Q: The target is a helix-turn-helix transcriptional regulator from Treponema: MSFRNRLREEISYKGFTIKELSAKVGVSNSTFLSYVDARGVLPNVETAVKIAKALGVSVEYLVTGENSNKNVNIQENRDKKEILHIIEKFEDNKIKAVKTIVNAIAEM
The starting design is a 77-residue minibinder: SDEEEIIKIVERMIKGLSRTNDKRRRIRYLKRLLRFLAENDMSLKELVRVLRMFAKEMGGNGKSAEKAEEKAEKALN

In silico complex, binder last:
């Protein structure tokens, strides 16, 4: 999947118009259209950063389809912290059963 | 009853966990399952029932299911 296709998908998912994004990024509508239409023009680095920031994704993702290991690790760490907080809410007499459930999931 | 409906929802969550081999999706599903169990204030007896459901889903031969139940009963005491 190309930069153009990933960009088109992210725009559609977020519900932005070309007019909104081109204004936010600081390029003409015509210039922005060249990135998403059949021309498939790659923006310069500064413009790519602004596009990625507006869409809440990384430049690396738009270019390669791969997220940085740092972004993946951040989300995994948030999920792990939430799991710990949920586990703390269980009464002490239930903790062994909860631990066994987690171990069973690890063995699947 | 409400208890049986809760158990059916848990069974669907366990089946969803068994169908994914993506680590990130498994962590997300585990979070969802544990939150659901905590929010519904599942009793110890109900948690043992959940462990039996995991034993069945893990391939469910007699040895694996019996071992999982033994671990669950040990965790109760």
């Amino acid at each position: 999947m190309s930069f153009r296709n990933r960009l088109r998908e992210e725009i559609s998912y977020k519900g932005f118009t070309i007019k909104e994004l081109s204004a936010k990024v600081g390029v003409s509508n015509s210039t922005f259209l060249s990135y998403v239409d059949a021309r498939g023009v790659l923006p310069n680095v500064e413009t790519a950063v602004k596009i990625a920031k507006a869409l809440g994704v990384s430049v690396e993702y738009l270019v390669t389809g791969e997220n940085s290991n740092k972004n993946v690790n951040i989300q995994e760490n948030r999920d792990k912290k939430e799991i710990l907080h949920i586990i703390e809410k269980f009464e002490d007499n239930k903790i062994k059963a909860v631990k066994t459930i987690v171990n069973a999931i690890a063995e699947m | 009853s409400d208890e049986e409906e809760i158990i059916k929802i848990v069974e669907r969550m366990i089946k969803g966990l068994s169908r994914t081999n993506d680590k990130r999706r498994r962590i997300r599903y585990l979070k969802r399952l544990l939150r659901f169990l905590a929010e519904n204030d599942m009793s110890l007896k109900e948690l043992v029932r959940v462990l039996r459901m995991f034993a069945k889903e893990m391939g469910g031969n007699g040895k694996s299911a019996e071992k999982a139940e033994e671990k669950a009963e040990k965790a109760l005491n």
Where do they meet?

A: The binder's second and third helices cover a hydrophobic target surface including Ile83, Ile87, Phe90, Ile101 and Ile105, bordered by acidic Glu76, Asp79 and Glu82. The structures are computed, so every binding effect is a prediction, not a measurement. Mutations are in the binder; the partners they contact are the target's.

Q: What do Leu30Phe, Ala38Glu and Leu44Glu do?

A: The predicted effect is negative. No reliable pose emerges. In helix 2, Leu30 originally contacts Ile83, Val102 and Ile105, while Ala38 meets Phe90. Extra bulk or charge may suit these nonpolar spots poorly.

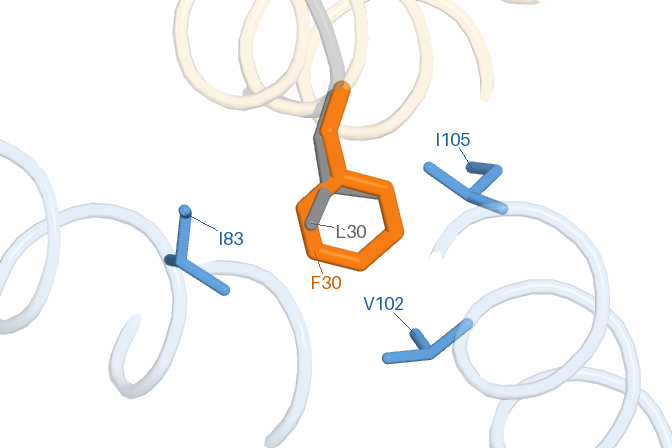
Leu30Phe near Ile83, Val102 and Ile105, with the old side chain gray, the new orange and target residues blue. Throughout, dashed lines are the polar contacts of just the one model drawn; the text follows the consensus of the predictions, so the two can differ.

Q: And Arg24Pro, Met42Asn and Ala75Lys?

A: This step is predicted to impair binding, and placement becomes uncertain. Previously, Arg24 rests on Glu76, loop residue Met42 makes a backbone hydrogen bond to Lys94, and Ala75 touches Lys96. Proline may disturb helix 2, and the added lysine may repel the target's.

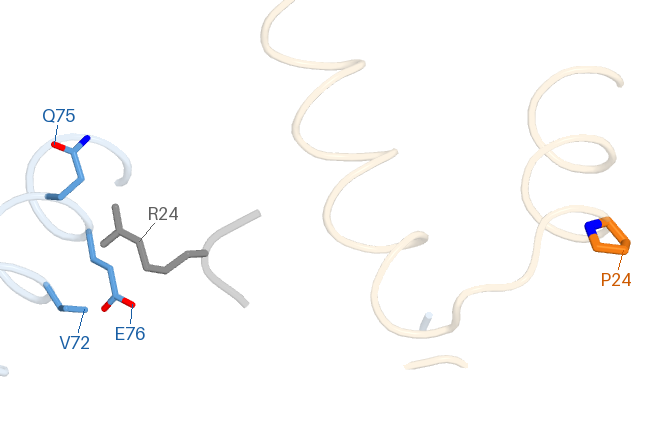
Arg24Pro near the target's Val72, Gln75 and Glu76.

Q: What about Arg26Lys, Lys31Arg and Phe54Ile?

A: The predicted effect is strongly positive. In helix 2, Lys26 keeps arginine's hydrogen bond to the Met108 backbone and adds one to Ile105's. Arg31 retains the salt bridges to Asp79 and Glu82 and now also lies against Asp79. In helix 3, Ile54 adds Ala104 to phenylalanine's partners, Ile101, Ile105 and Met108. The fit seems closer, though no mutation can be credited alone. All three carry forward.

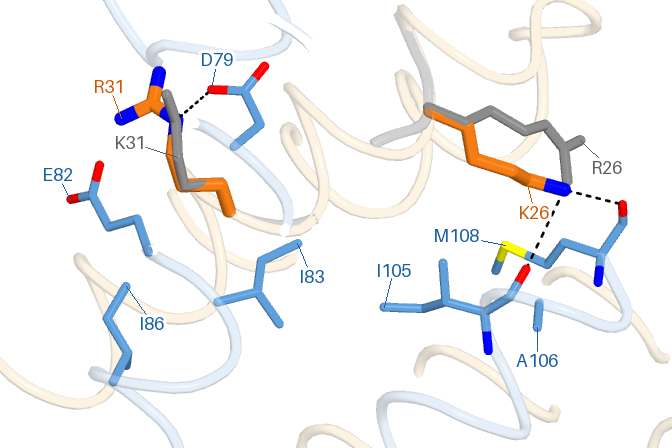
Lys31Arg and Arg26Lys with the target's Asp79, Glu82, Ile105 and Met108.

Q: Ile9Tyr, Arg12Gln and Ser43Gln?

A: Against the best design so far, the predicted effect is negative. Ile9 and Arg12 in helix 1 and Ser43 in a loop scarcely reach the target, as do their replacements. Binder Ser18 loses Met108, but the contacts offer little explanation.

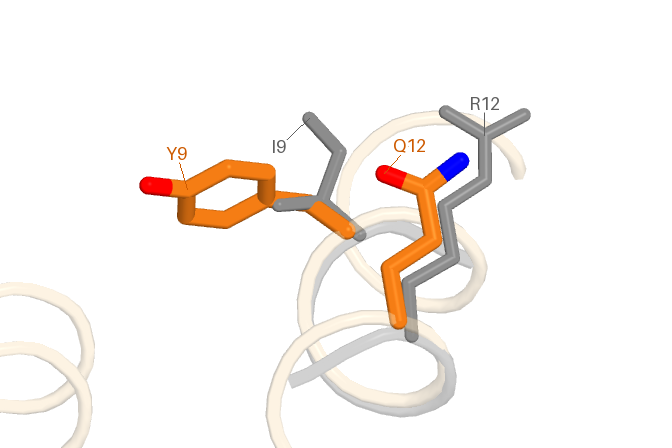
Ile9Tyr and Arg12Gln, with no target residue close enough to draw.

Q: How do Leu33Lys, Leu37Glu and Ala38Asn fare?

A: They are predicted to impair binding severely. The original helix 2 residues lie near Ile105, Ile101 and Phe90, respectively; the variant has no dependable pose. Polar groups are probably costly to bury here.

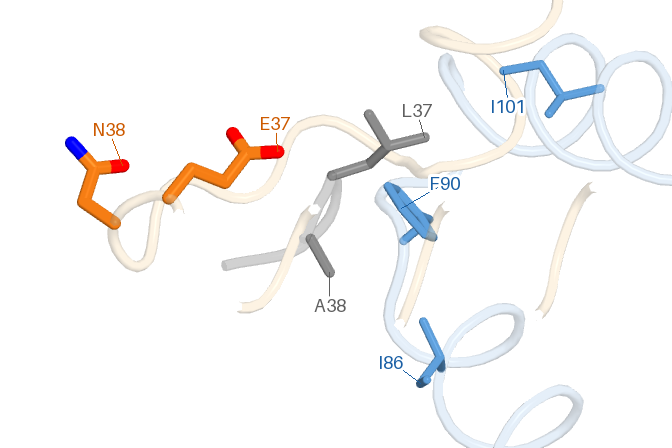
Ala38Asn and Leu37Glu near the target's Ile86, Phe90 and Ile101.

Q: And Arg32Glu, Leu33Tyr and Lys74Arg?

A: The predicted effect is strongly negative, leaving the pose unresolved. Beforehand, Arg32 pairs with Glu10, Leu33 grazes Tyr13 and Ile105, and Lys74 in helix 4 makes a backbone hydrogen bond to Lys96. Charge reversal or tyrosine's bulk could contribute, but neither is isolated.

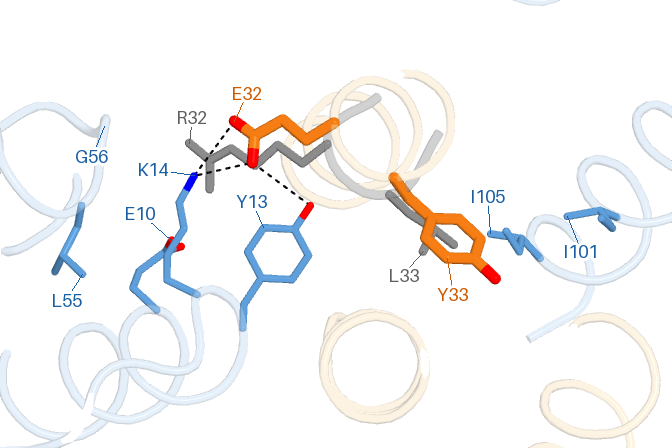
Arg32Glu and Leu33Tyr near the target's Glu10, Tyr13 and Ile105.

Q: What about Arg24Thr, Leu37Met and Leu51Ile?

A: This step is predicted to improve binding. Thr24 hydrogen-bonds to Glu76, which arginine only leaned against, and binder Lys23 gains a salt bridge there. Flexible Met37 settles onto Ile101, which leucine merely brushed. Ile51 in helix 3 adds Ala97 to its contacts with Thr100 and Ile101. These mutations are kept.

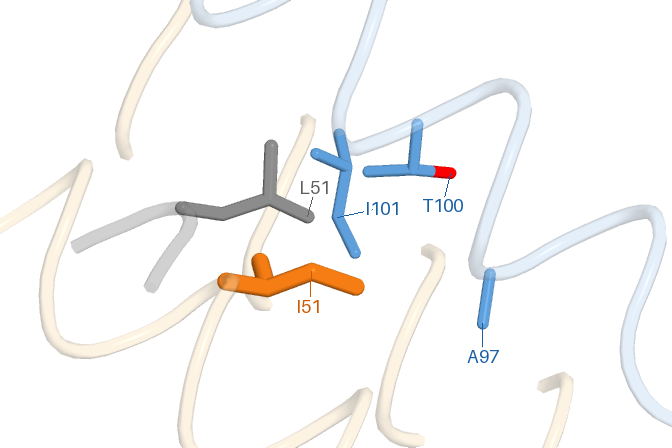
Leu51Ile beside the target's Ala97, Thr100 and Ile101.

Q: Gly16Arg, Arg31Met and Asp41Glu?

A: A large negative effect is predicted. Met31 still touches Glu82 and Ile83 but cannot form arginine's salt bridges. In the loop, Glu41 loses aspartate's pairing with Lys94, while position 16 in helix 1 stays peripheral. The lost charge pairs are a plausible cause.

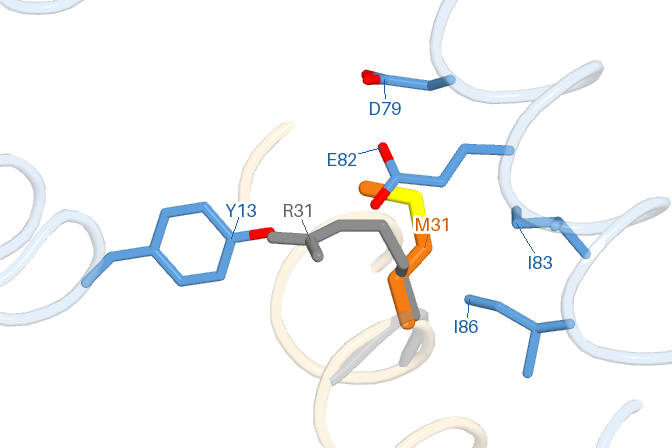
Arg31Met near the target's Asp79, Glu82 and Ile83.

Q: What happens with Arg19Lys, Leu47Pro and Ile51Val?

A: They are predicted to impair binding greatly. Lys19 in helix 1 gains Tyr13, but Pro47 loses Lys94, and Val51 trades Ala97, Thr100 and Ile101 for Ala104. Binder Lys26 and Leu30 both leave Ile105. Proline and a shorter side chain in helix 3 may shift the whole interface.

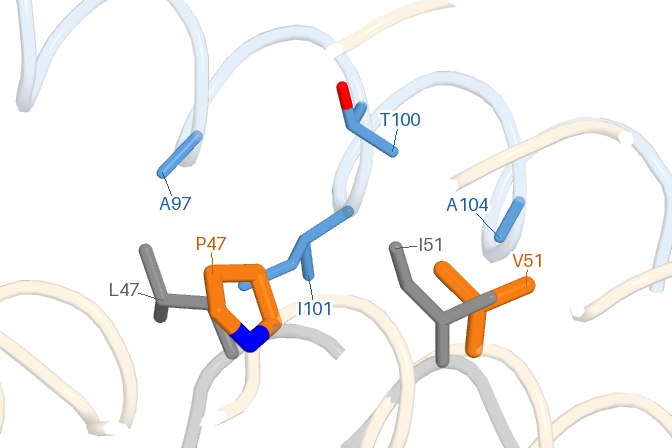
Leu47Pro and Ile51Val near the target's Ala97, Thr100, Ile101 and Ala104.

Q: And Arg25Lys, Tyr29Pro and Leu44Ile?

A: The predicted effect is negative. Position 25 loses its salt bridge to Glu9, and Pro29 retains Tyr13 but drops tyrosine's hydrogen bonds. Ile44 in helix 3 meets Asn93, which leucine only skimmed. Proline may distort helix 2.

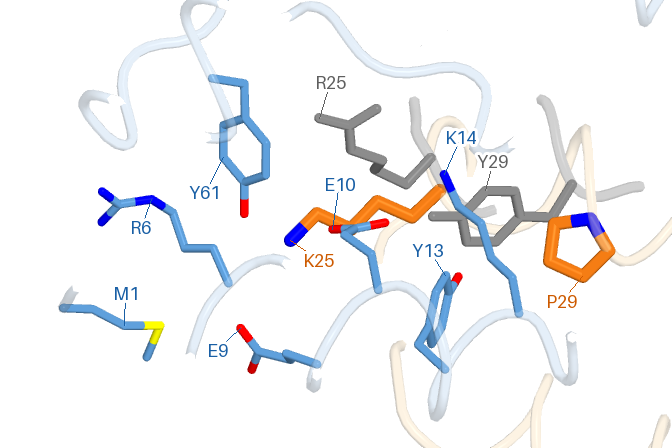
Tyr29Pro and Arg25Lys near the target's Glu9, Glu10 and Tyr13.

Q: Arg32Met, Met42Gln and Leu44Tyr?

A: These are predicted to impair binding sharply, with no trustworthy pose. Methionine cannot reproduce Arg32's salt bridge to Glu10. However, Met42 bonds to Lys94 through its backbone and Leu44 is marginal, so the contacts hardly explain so large a drop.

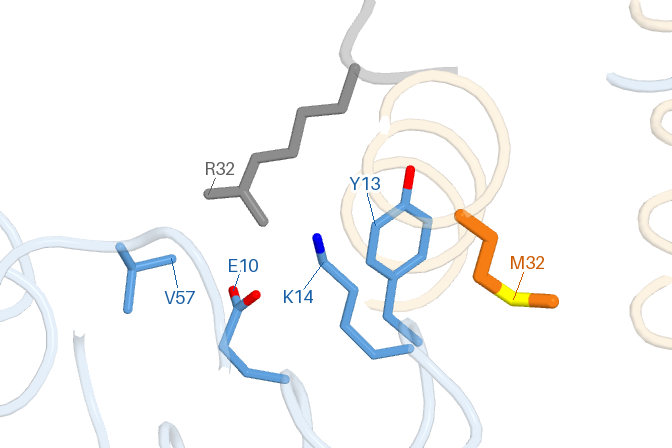
Arg32Met near the target's Glu10, Tyr13 and Lys14.

Q: What about Arg25Lys with Tyr29Gln and Arg32Asp?

A: The predicted effect is roughly neutral. Lys25 switches from Glu9 to Glu10 and hydrogen-bonds to Tyr61, Asp32 switches from Glu10 to Lys14, and Gln29 keeps only its packing against Tyr13. This side of helix 2 can apparently exchange charge partners, so Arg32 is not indispensable. The mutations are not retained.

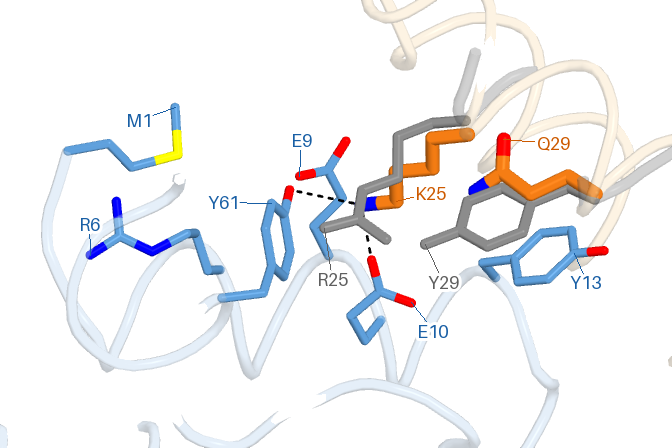
Arg25Lys and Tyr29Gln near the target's Glu9, Glu10, Tyr13 and Tyr61.

Q: And Thr24Ser, Tyr29Gln and Ile51Leu?

A: Predicted binding is essentially unchanged. Ser24 preserves the hydrogen bond to Glu76, Leu51 keeps Thr100 and Ile101 but loses Ala97, and Gln29 has no lasting contact. Tyrosine's hydrogen bonds thus seem dispensable. The best design so far stands.

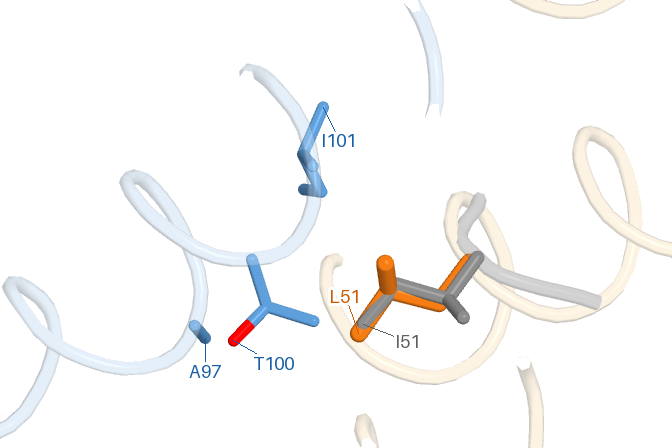
Ile51Leu beside the target's Ala97, Thr100 and Ile101.

Q: How about Arg28Val, Ala38Phe and Leu44Gln?

A: This step is predicted to impair binding. Phe38 adds Lys89 to alanine's Phe90 contact, and position 44 remains marginal. Val28 in helix 2 exchanges a salt bridge with Asp79 for a backbone hydrogen bond to Tyr13, and binder Thr24 loses its bond to Glu76. Losses along the acidic border may outweigh the added packing.

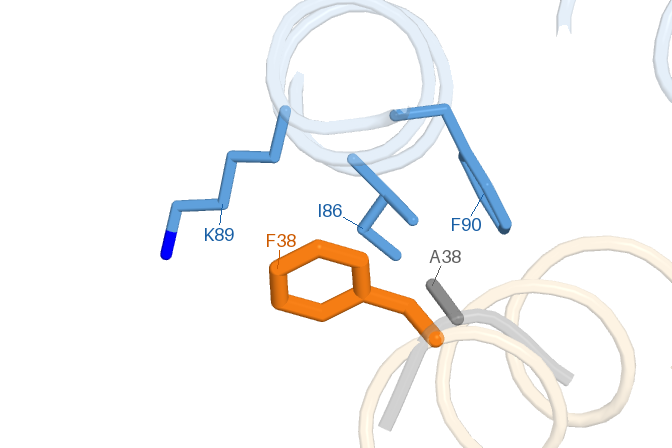
Ala38Phe near the target's Ile86, Lys89 and Phe90.

Q: Arg31Trp, Leu34Phe and Ser64His?

A: The predicted effect is heavily negative, and the binder cannot be placed reliably. Tryptophan cannot replace Arg31's salt bridges, and phenylalanine may crowd Leu34's place against Ile83, Ile87 and Val102. Ser64 in helix 4 has no regular partner to lose.

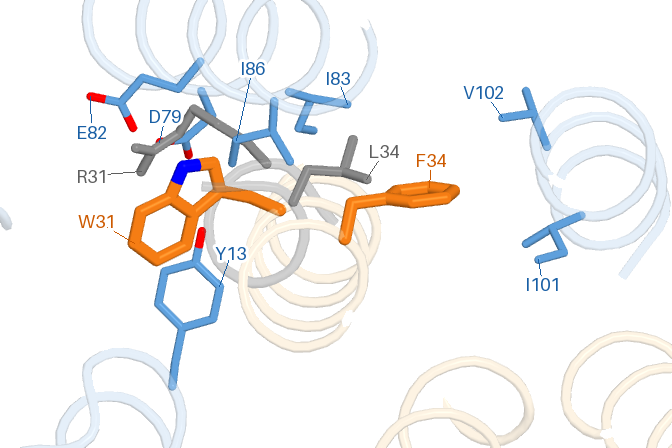
Leu34Phe and Arg31Trp near the target's Asp79, Glu82, Ile83 and Val102.

Q: And Arg28Leu, Leu30Asn and Ala75Pro?

A: They are predicted to impair binding substantially, with no convincing pose. Leucine removes the charge that pairs with Asp79, asparagine brings polarity to Leu30's hydrophobic contacts, and proline may disrupt helix 4. Any could contribute.

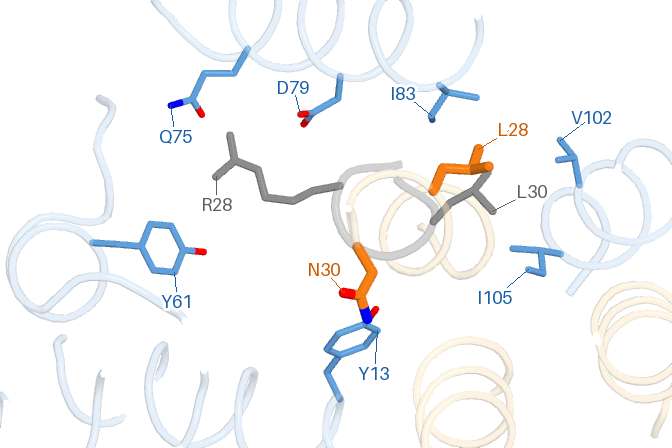
Arg28Leu and Leu30Asn near the target's Asp79, Ile83, Val102 and Ile105.

Q: Which design comes out best?

A: The one combining Arg24Thr, Arg26Lys, Lys31Arg, Leu37Met, Leu51Ile and Phe54Ile, predicted to bind far better than the start: SDEEEIIKIVERMIKGLSRTNDKTRKIRYLRRLLRFMAENDMSLKELVRVIRMIAKEMGGNGKSAEKAEEKAEKALN

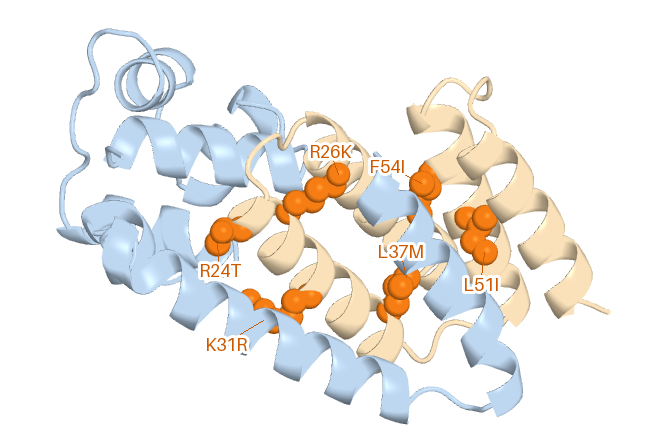
The final complex, with the target pale blue, the binder pale orange and mutated side chains as orange spheres.

Q: What does this target want from a binder?

A: The predictions favor aliphatic side chains at binder positions 30, 34, 37, 47, 51 and 54, covering the target surface from Ile83 to Met108, with alanine at 38 beside Phe90. Around that core, they favor arginines at 28 and 31 facing Asp79 and Glu82, a small hydroxyl side chain at 24 for Glu76, lysine at 26 for the target's C-terminal backbone, and aspartate at 41 for Lys94. Positions 25, 29 and 32 tolerate some polar substitutions.

Because mutations come in groups, these preferences are inferences. The predictions argue against helix prolines, polar or bulky aromatic replacements in the hydrophobic core, and removing positive charge opposite Asp79 and Glu82.